# Side-chain replacements in a nanobody against a DUF1904 protein

The target was a bacterial DUF1904 domain-containing protein.

Target sequence: MPQIKVRGVEIDTICKLSGPLINELAELTGSSQDDFTLELLNSAFIANGGVVPGYPFVEVAWFDRGQEAQDHAAKIITRLIHEAGYPSVDIMFTILDKSRYYENGEHY

Starting nanobody, numbered sequentially along the chain: QVQLVESGGGLVQAEGSLRLSCLVSGDVDDIFAMGWYRQAPGKQREFVARIIFDGDLNYADSVRGRFTISKDNSKKTLYLQMGSLQPEDTAVYYCRLLAEDPYWGQGTQVTVSS

This is the structural model for those sequences.
Amino acid sequence: MPQIKVRGVEIDTICKLSGPLINELAELTGSSQDDFTLELLNSAFIANGGVVPGYPFVEVAWFDRGQEAQDHAAKIITRLIHEAGYPSVDIMFTILDKSRYYENGEHY
Amino acid sequence: QVQLVESGGGLVQAEGSLRLSCLVSGDVDDIFAMGWYRQAPGKQREFVARIIFDGDLNYADSVRGRFTISKDNSKKTLYLQMGSLQPEDTAVYYCRLLAEDPYWGQGTQVTVSS
């Protein structure tokens, strides 16, 4: 169920990253790789009245795993994005409430 | 420089036991997870067991109840106690260290004869 959304990364690059990214996050959390959803969101970055180059921006929505797990996940994501040739990346975590997350009509 | 050195593999008869060790040499700031994977001939590498940074243990279903993972922080060593071994457990066993820079060991062969 962790939901990962990426902006500002080229699609071929995120496809190549997806294996190592999901594997390492699953290792970190003791989860199955099948629990993760990874999406690339197409977006235009705007500044000063025009379109500007984007930068990698990653949103991770998951159930609270504590600050240490969050810090480790951020390091994993940052390393892989940097290794793919992007010098900068911002990461935002959104903590989901189990009672507000539904799968097929049932909440957690 | 960080290195993972596995030991304890070998030939054992079915229903036997082995204990694998993985020595971590070098300094690692934060360990996110440590574990064991294995690769049988002609198959993909598969997860066996892991210890996460908070102490939680995970096992593959195929080894749950037969294998026990543990660590000794003072010796910088990860262990895998393998019991009730079957021929299907025959594989090269790899130590895995997940950290800011992740690492694989070079592997140790375990062969279980019938």
């Amino acid at each position: 169920m962790p939901q990962i959304k990426v902006r500002g990364v080229e699609i071929d690059t995120i496809c190549k990253l997806s294996g190592p990214l999901i594997n390492e996050l699953a290792e970190l959390t003791g989860s199955s790789q099948d629990d993760f959803t990874l999406e690339l969101l197409n977006s235009a970055f705007i500044a000063n009245g025009g379109v500007v180059p984007g930068y990698p921006f990653v949103e991770v929505a998951w159930f609270d795993r504590g600050q240490e797990a969050q810090d480790h996940a951020a390091k994993i994501i940052t390393r892989l994005i940097h290794e793919a040739g992007y010098p900068s990346v911002d990461i935002m975590f959104t903590i989901l409430d189990k009672s507000r997350y539904y799968e097929n009509g049932e909440h957690y | 420089q960080v290195q993972l050195v596995e030991s304890g593999g070998g030939l054992v008869q079915a229903e036997g036991s082995l204990r694998l060790s993985c020595l971590v040499s070098g300094d690692v700031d934060d360990i996110f997870a440590m574990g064991w994977y294995r690769q049988a001939p002609g198959k993909q590498r598969e997860f066996v067991a892991r210890i996460i940074f908070d102490g939680d243990l995970n096992y593959a279903d195929s080894v749950r109840g037969r294998f026990t993972i543990s660590k000794d922080n003072s010796k910088k060593t990860l262990y895998l106690q393998m019991g009730s071994l079957q021929p299907e457990d025959t594989a090269v066993y790899y130590c895995r260290l997940l950290a800011e820079d992740p690492y694989w060991g070079q592997g140790t062969q375990v062969t279980v004869s019938s």

All structures and outcomes described here were computed, and none was tested by experiment.

## V28I/M34A/D54N

The first candidate, V28I/M34A/D54N, was predicted to boost binding relative to the starting design. None of these binder positions, 28 and 34 in CDR1 and 54 in CDR2, touched the target steadily before or after, and binder Leu98 even lost its contact with target Leu28. The contacts therefore did not explain the gain, and no single replacement could be credited. All three were carried forward as the running best.

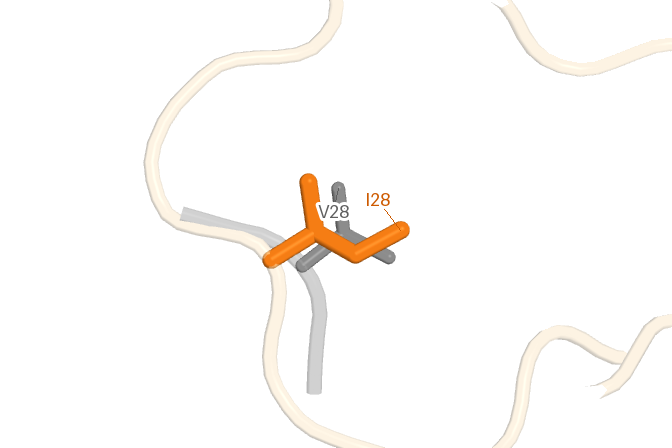
V28I, with the old side chain in gray and the new in orange; target residues, blue in the close-ups, are too distant to appear here. Here and below, any dashes link polar atoms that lie close in one sampled model; some don't hold up in repeat predictions, and the text doesn't count them.

## F32N

With F32N, predicted binding was much weaker than for the running best. Binder Phe32, in CDR1, had rested against target Leu28, His72, Lys75 and Ile76; with asparagine, the complex could not be modelled reliably. Leucine, isoleucine and the hydrocarbon stem of lysine offer a largely nonpolar surface, which a small polar amide would probably cover poorly. Phe32 was retained.

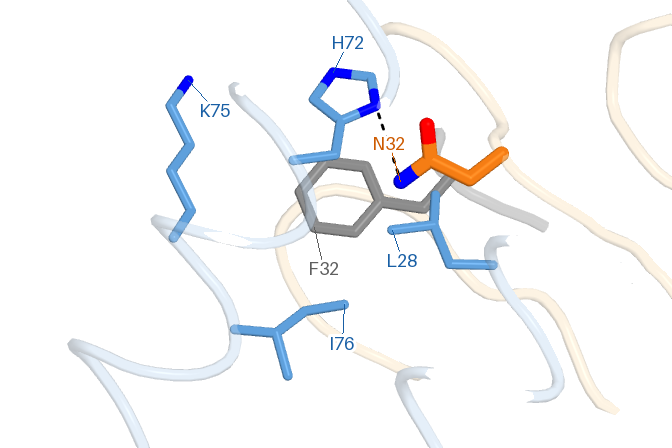
F32N beside target Leu28, His72, Lys75 and Ile76.

## F53R

F53R was predicted to diminish binding sharply. In CDR2, binder Phe53 had lain against target Leu28, Glu68, Ala69 and His72, whereas the arginine candidate had no dependable binding position. A nearby glutamate might seem to invite a positive charge, but the result suggested that the ring's fit against the other residues mattered more. Phe53 stayed.

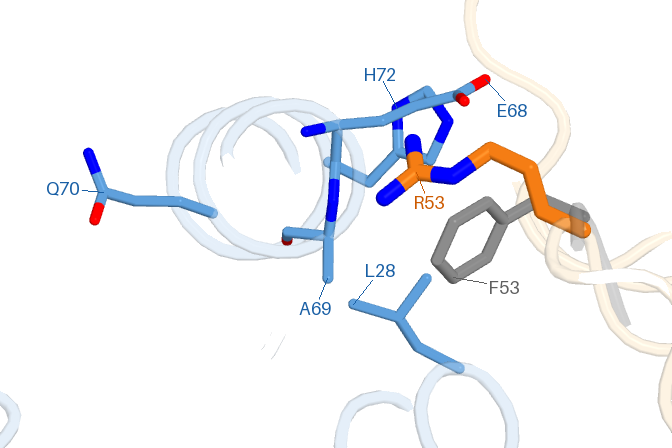
F53R superimposed on the earlier pose, with target Leu28, Glu68, Ala69, Gln70 and His72.

## R50F/E100R/P102G

The combination R50F/E100R/P102G gave far weaker predicted binding. Binder Arg50, in CDR2, had touched target Glu27. In CDR3, Glu100 had made a backbone hydrogen bond to target Arg79, and Pro102 had leaned on the same arginine.

The new arrangement was uncertain. Phenylalanine removed a polar neighbor of Glu27, arginine brought like charge toward Arg79, and glycine could have loosened the loop. Any of these might have been responsible, and none was kept.

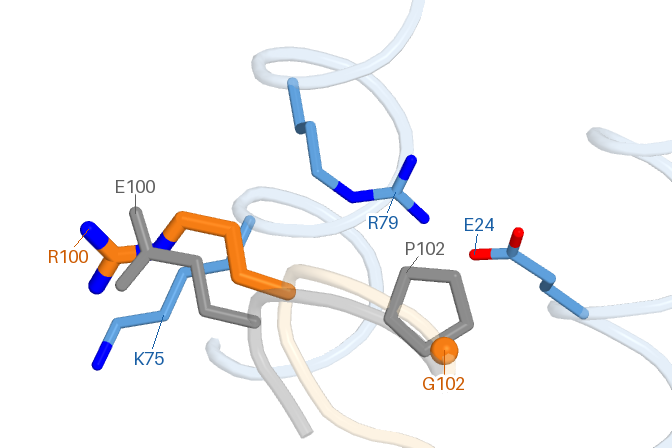
E100R and P102G overlaid on the earlier pose, near target Glu24, Lys75 and Arg79.

## F32Y/I52M

Predicted binding was also much weaker with F32Y/I52M, which could not be placed on the target with confidence. Tyrosine added a hydroxyl to the binder ring that had met target Leu28 and Ile76. Methionine replaced binder Ile52, a CDR2 residue that had only grazed target Glu27 through Gly30. The hydroxyl may have lacked room or a partner, or the unbranched methionine may have fitted poorly. The pair was discarded.

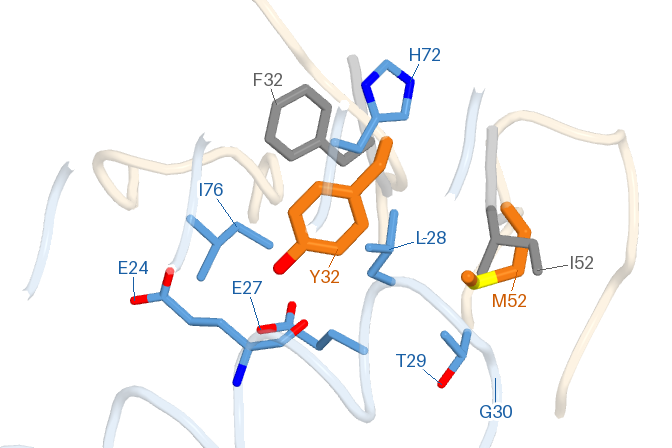
F32Y and I52M mapped onto the earlier pose, with target Glu24, Glu27, Leu28, Thr29, Gly30, His72 and Ile76.

## D29S/F32Y

D29S/F32Y was predicted to diminish binding greatly, and its interface was unresolved. Binder Asp29, in CDR1, had made no lasting contact with the target, unlike the well-engaged Phe32. Tyrosine at 32 was shared with the previous candidate and so became the likelier cause, although it was never tested alone. The running best was unchanged.

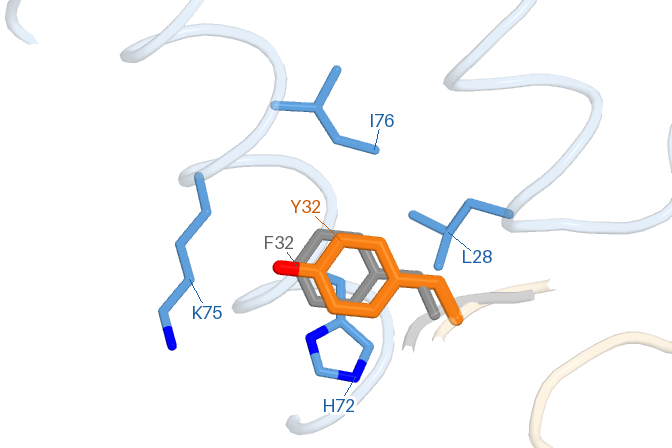
F32Y among target Leu28, His72, Lys75 and Ile76.

## A33N

A33N alone left predicted binding far weaker. Binder Ala33, in CDR1, had only brushed target Glu27, and the asparagine candidate yielded no trustworthy complex. So light a contact hardly accounted for the loss. One possibility was that a larger side chain crowded the interface or shifted neighboring Phe32. Alanine was kept.

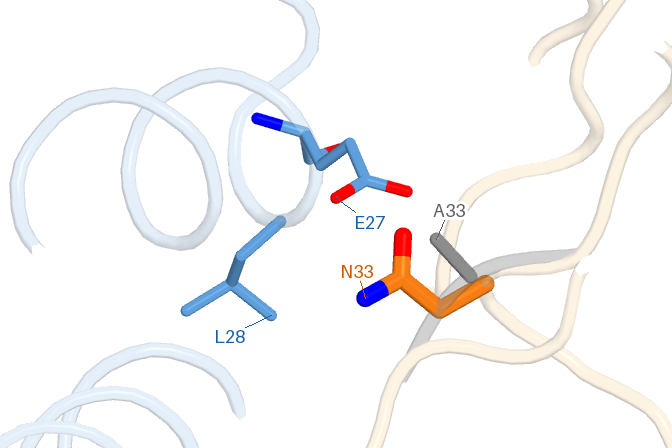
A33N set on the earlier pose, beside target Glu27 and Leu28.

## D30K/I52T

A large drop in predicted binding followed D30K/I52T, with no reliable placement of the binder. Its CDR1 residue Asp30 had touched target His72 and formed a salt bridge with target Lys75, so lysine would have exchanged attraction for repulsion. Threonine at binder position 52 preserved isoleucine's branching but was smaller and more polar. The charge reversal was a plausible cause, but the two effects could not be separated. Neither replacement was adopted.

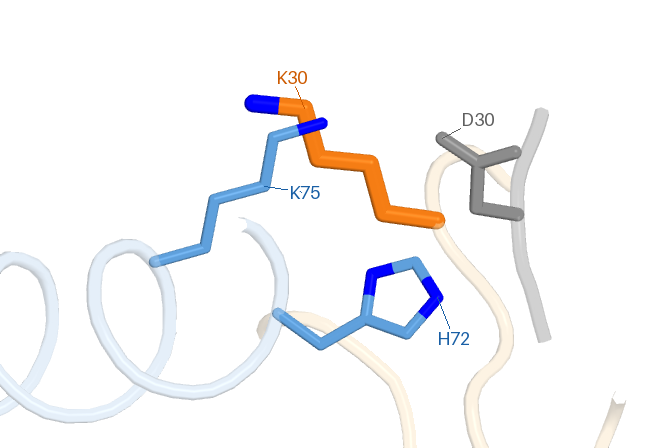
D30K superimposed on the earlier pose, near target His72 and Lys75.

## L98K

L98K was predicted to diminish binding substantially. Binder Leu98, in CDR3, had sat against target Glu24 and Glu27, yet lysine gave no convincing complex despite those acidic neighbors. The leucine probably supplied a close nonpolar fit, and a buried lysine would have had to shed water, with target Arg79 also nearby. Leu98 remained.

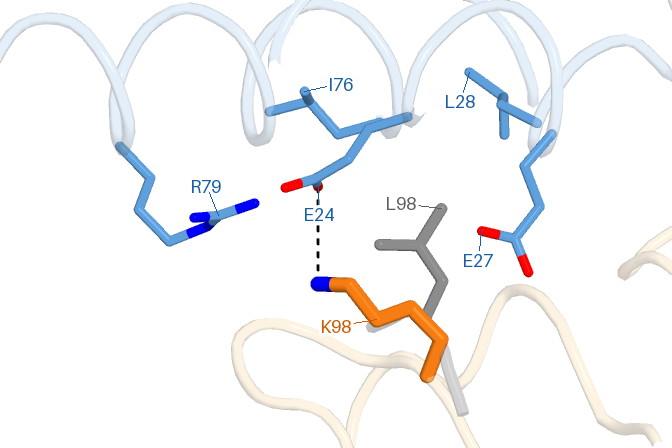
L98K with target Glu24, Glu27, Leu28, Ile76 and Arg79.

## I52R

For I52R, predicted binding was much weaker. Binder Ile52 had merely skimmed target Glu27, Leu28, Thr29 and Gly30, but the arginine candidate could not be positioned reliably. The long, charged side chain may have been hard to accommodate against this stretch, or isoleucine may have supported the shape of CDR2. The replacement was dropped.

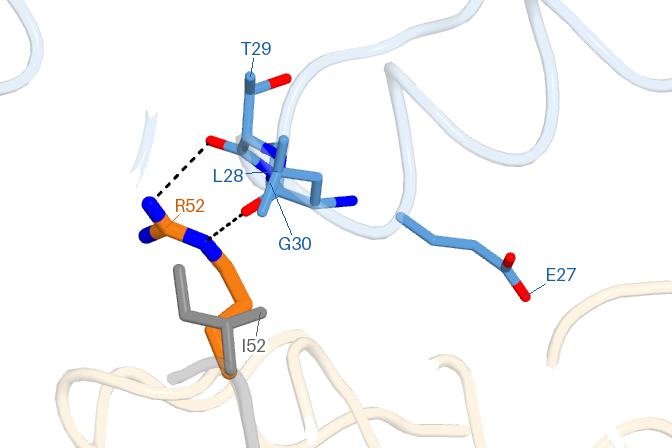
I52R alongside target Glu27, Leu28, Thr29 and Gly30.

## I52L/P102S

I52L/P102S was predicted to diminish binding severely, leaving the new contacts unknown. Leucine matched binder Ile52 in size and nonpolar character but moved the branch point. Serine removed the rigid ring of binder Pro102, which had touched target Arg79. Either altered shape at 52 or a looser CDR3 could have explained the loss, and the running best stood.

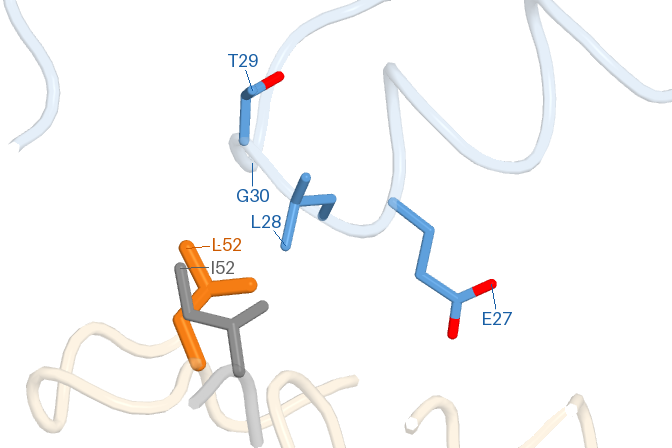
I52L next to target Glu27, Leu28, Thr29 and Gly30.

## R50H

With R50H, predicted binding was stronger. Binder His50 lay against target Glu27, as Arg50 had, so no new partner explained the gain. The arginine had not formed a salt bridge there, and a shorter, mostly uncharged side chain that could still make hydrogen bonds may have fitted the space more easily. His50 was carried forward in the new running best.

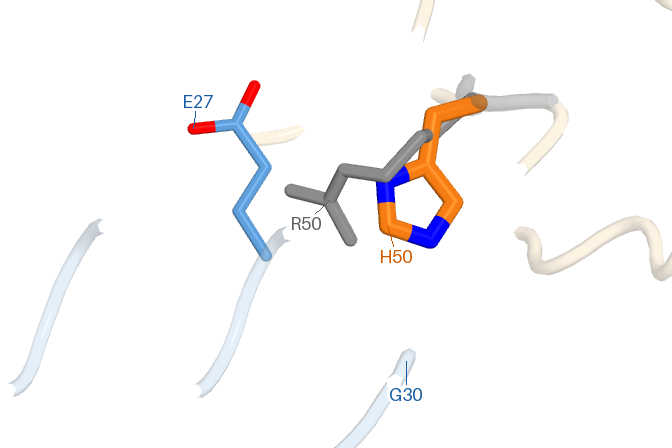
R50H near target Glu27 and Gly30.

## I52A

On this background, I52A made predicted binding far weaker. Binder Ile52 now rested on target Thr29, and trimming it to alanine left the binding arrangement in doubt. Since both the larger arginine and the smaller alanine had fared poorly alone, the position seemed to need a particular nonpolar volume. Isoleucine was retained.

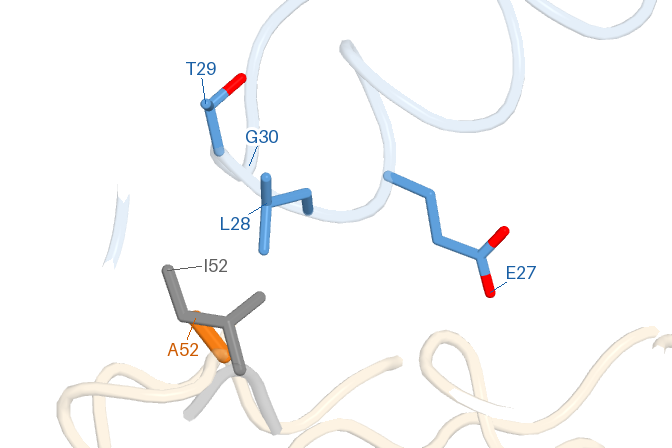
I52A overlaid on the earlier pose, with target Glu27, Leu28, Thr29 and Gly30.

## H50Y/F53L

The CDR2 pair H50Y/F53L was predicted to diminish binding markedly, and no dependable complex emerged. Tyrosine put a larger ring where binder His50 had met target Glu27. Leucine removed the aromatic face that binder Phe53 had presented to target Leu28, Glu68, Ala69 and His72. This candidate could not distinguish crowding at one position from lost coverage at the other, and it was set aside.

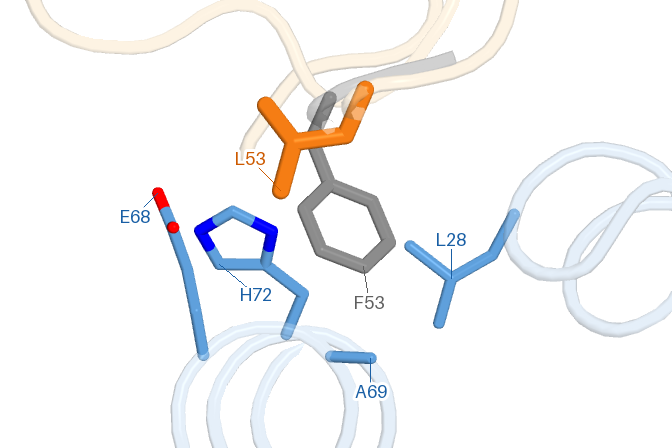
F53L beside target Leu28, Glu68, Ala69 and His72.

## F32L/R96N

Much weaker predicted binding resulted from F32L/R96N, again without a credible interface. Binder Arg96, in CDR3, had both lain against target Glu27 and formed a salt bridge with it, which a short, neutral asparagine could not reproduce. Leucine kept binder position 32 nonpolar but offered less surface to target Leu28, His72, Lys75 and Ile76. Both changes could have contributed, and neither was carried forward.

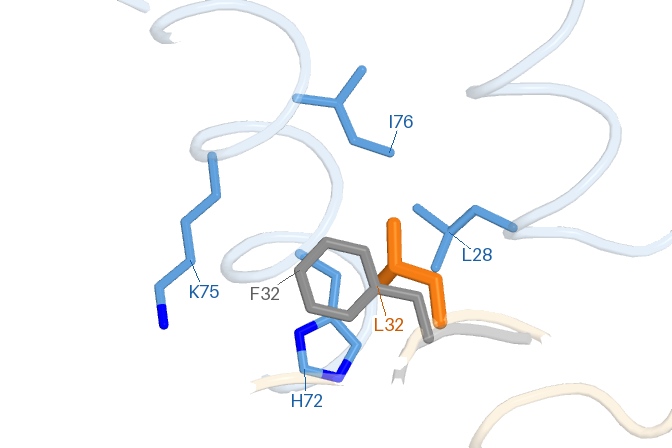
F32L mapped onto the earlier pose, among target Leu28, His72, Lys75 and Ile76.

## I31W/D101N

I31W/D101N was predicted to boost binding. Binder position 31, in CDR1, had no consistent target contact as either isoleucine or tryptophan. In CDR3, binder Asp101 had formed a salt bridge with target Arg79 but had also sat close to the like-charged target Glu83. Asn101 gave up the salt bridge while staying against Arg79.

Relief from repulsion may have outweighed the lost attraction, although an indirect contribution from Trp31 could not be excluded. Both replacements entered the running best.

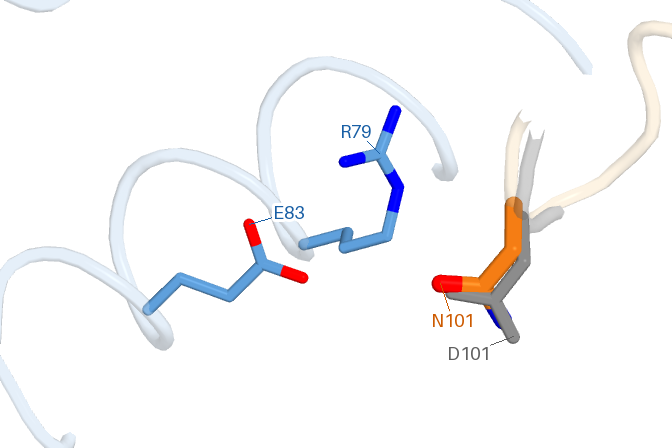
D101N with target Arg79 and Glu83.

## F53L

With F53L as the only replacement, predicted binding was far weaker. The contacts of binder Phe53 with target Leu28, Glu68, Ala69 and His72 gave way to an uncertain complex. Leucine at 53 was thus damaging by itself, so the earlier H50Y/F53L result said little about tyrosine at 50. Together with F53R, this suggested that the site favored a broad, flat ring and that nonpolar character alone was insufficient. Phe53 was kept.

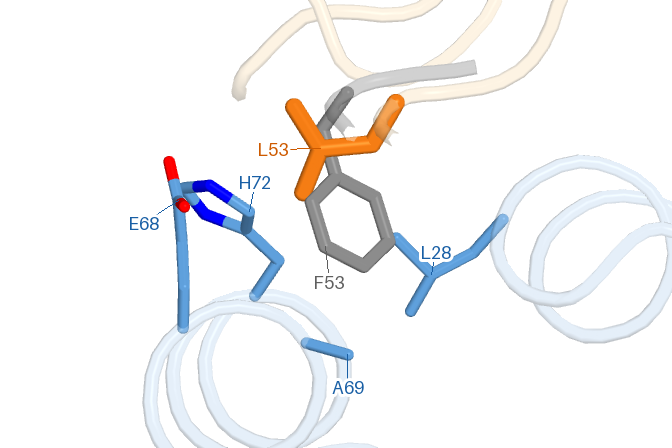
F53L with target Leu28, Glu68, Ala69 and His72.

## The resulting design

The best design overall carried V28I/I31W/M34A/R50H/D54N/D101N. Its predicted binding was much stronger than that of the starting nanobody, and its interface was modelled with confidence.

Final sequence: QVQLVESGGGLVQAEGSLRLSCLVSGDIDDWFAAGWYRQAPGKQREFVAHIIFNGDLNYADSVRGRFTISKDNSKKTLYLQMGSLQPEDTAVYYCRLLAENPYWGQGTQVTVSS

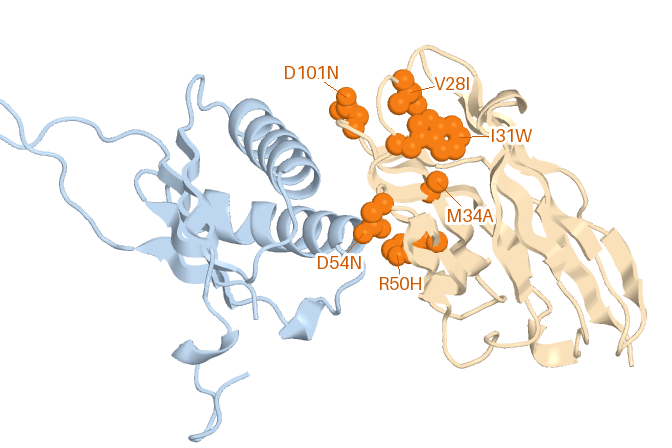
The whole final complex, with the target in pale blue, the binder in pale orange and side chains that differ from the start as orange spheres.

## What the predictions favored

The predictions favored a binder that covered the target's mainly helical site with two phenylalanines: Phe32 against target Leu28, His72, Lys75 and Ile76, and Phe53 against target Leu28, Glu68, Ala69 and His72. Asparagine at 32 and arginine or leucine at 53 were each strongly disfavored. Tyrosine and leucine at 32 fared poorly too, though only in combinations.

Around these rings, the predictions favored closely sized side chains: binder Ala33 at target Glu27, Ile52 at target Thr29, and Leu98 against target Glu24, Glu27 and Leu28. The replacements to avoid were asparagine at 33, arginine or alanine at 52, and lysine at 98.

Charge appeared useful only in particular places. Binder Arg96 kept its salt bridge to target Glu27, and binder Asp30 stayed against target His72, though neither was varied alone. Histidine was preferred to arginine at binder position 50, even beside Glu27. Near target Arg79, the best design retained the backbone hydrogen bond from binder Glu100 and used neutral Asn101, with no negative charge at that position to oppose target Glu83. Overall, the predictions favored preserving the aromatic and nonpolar fit, and they did not reward introducing a positive side chain merely because a target glutamate lay nearby.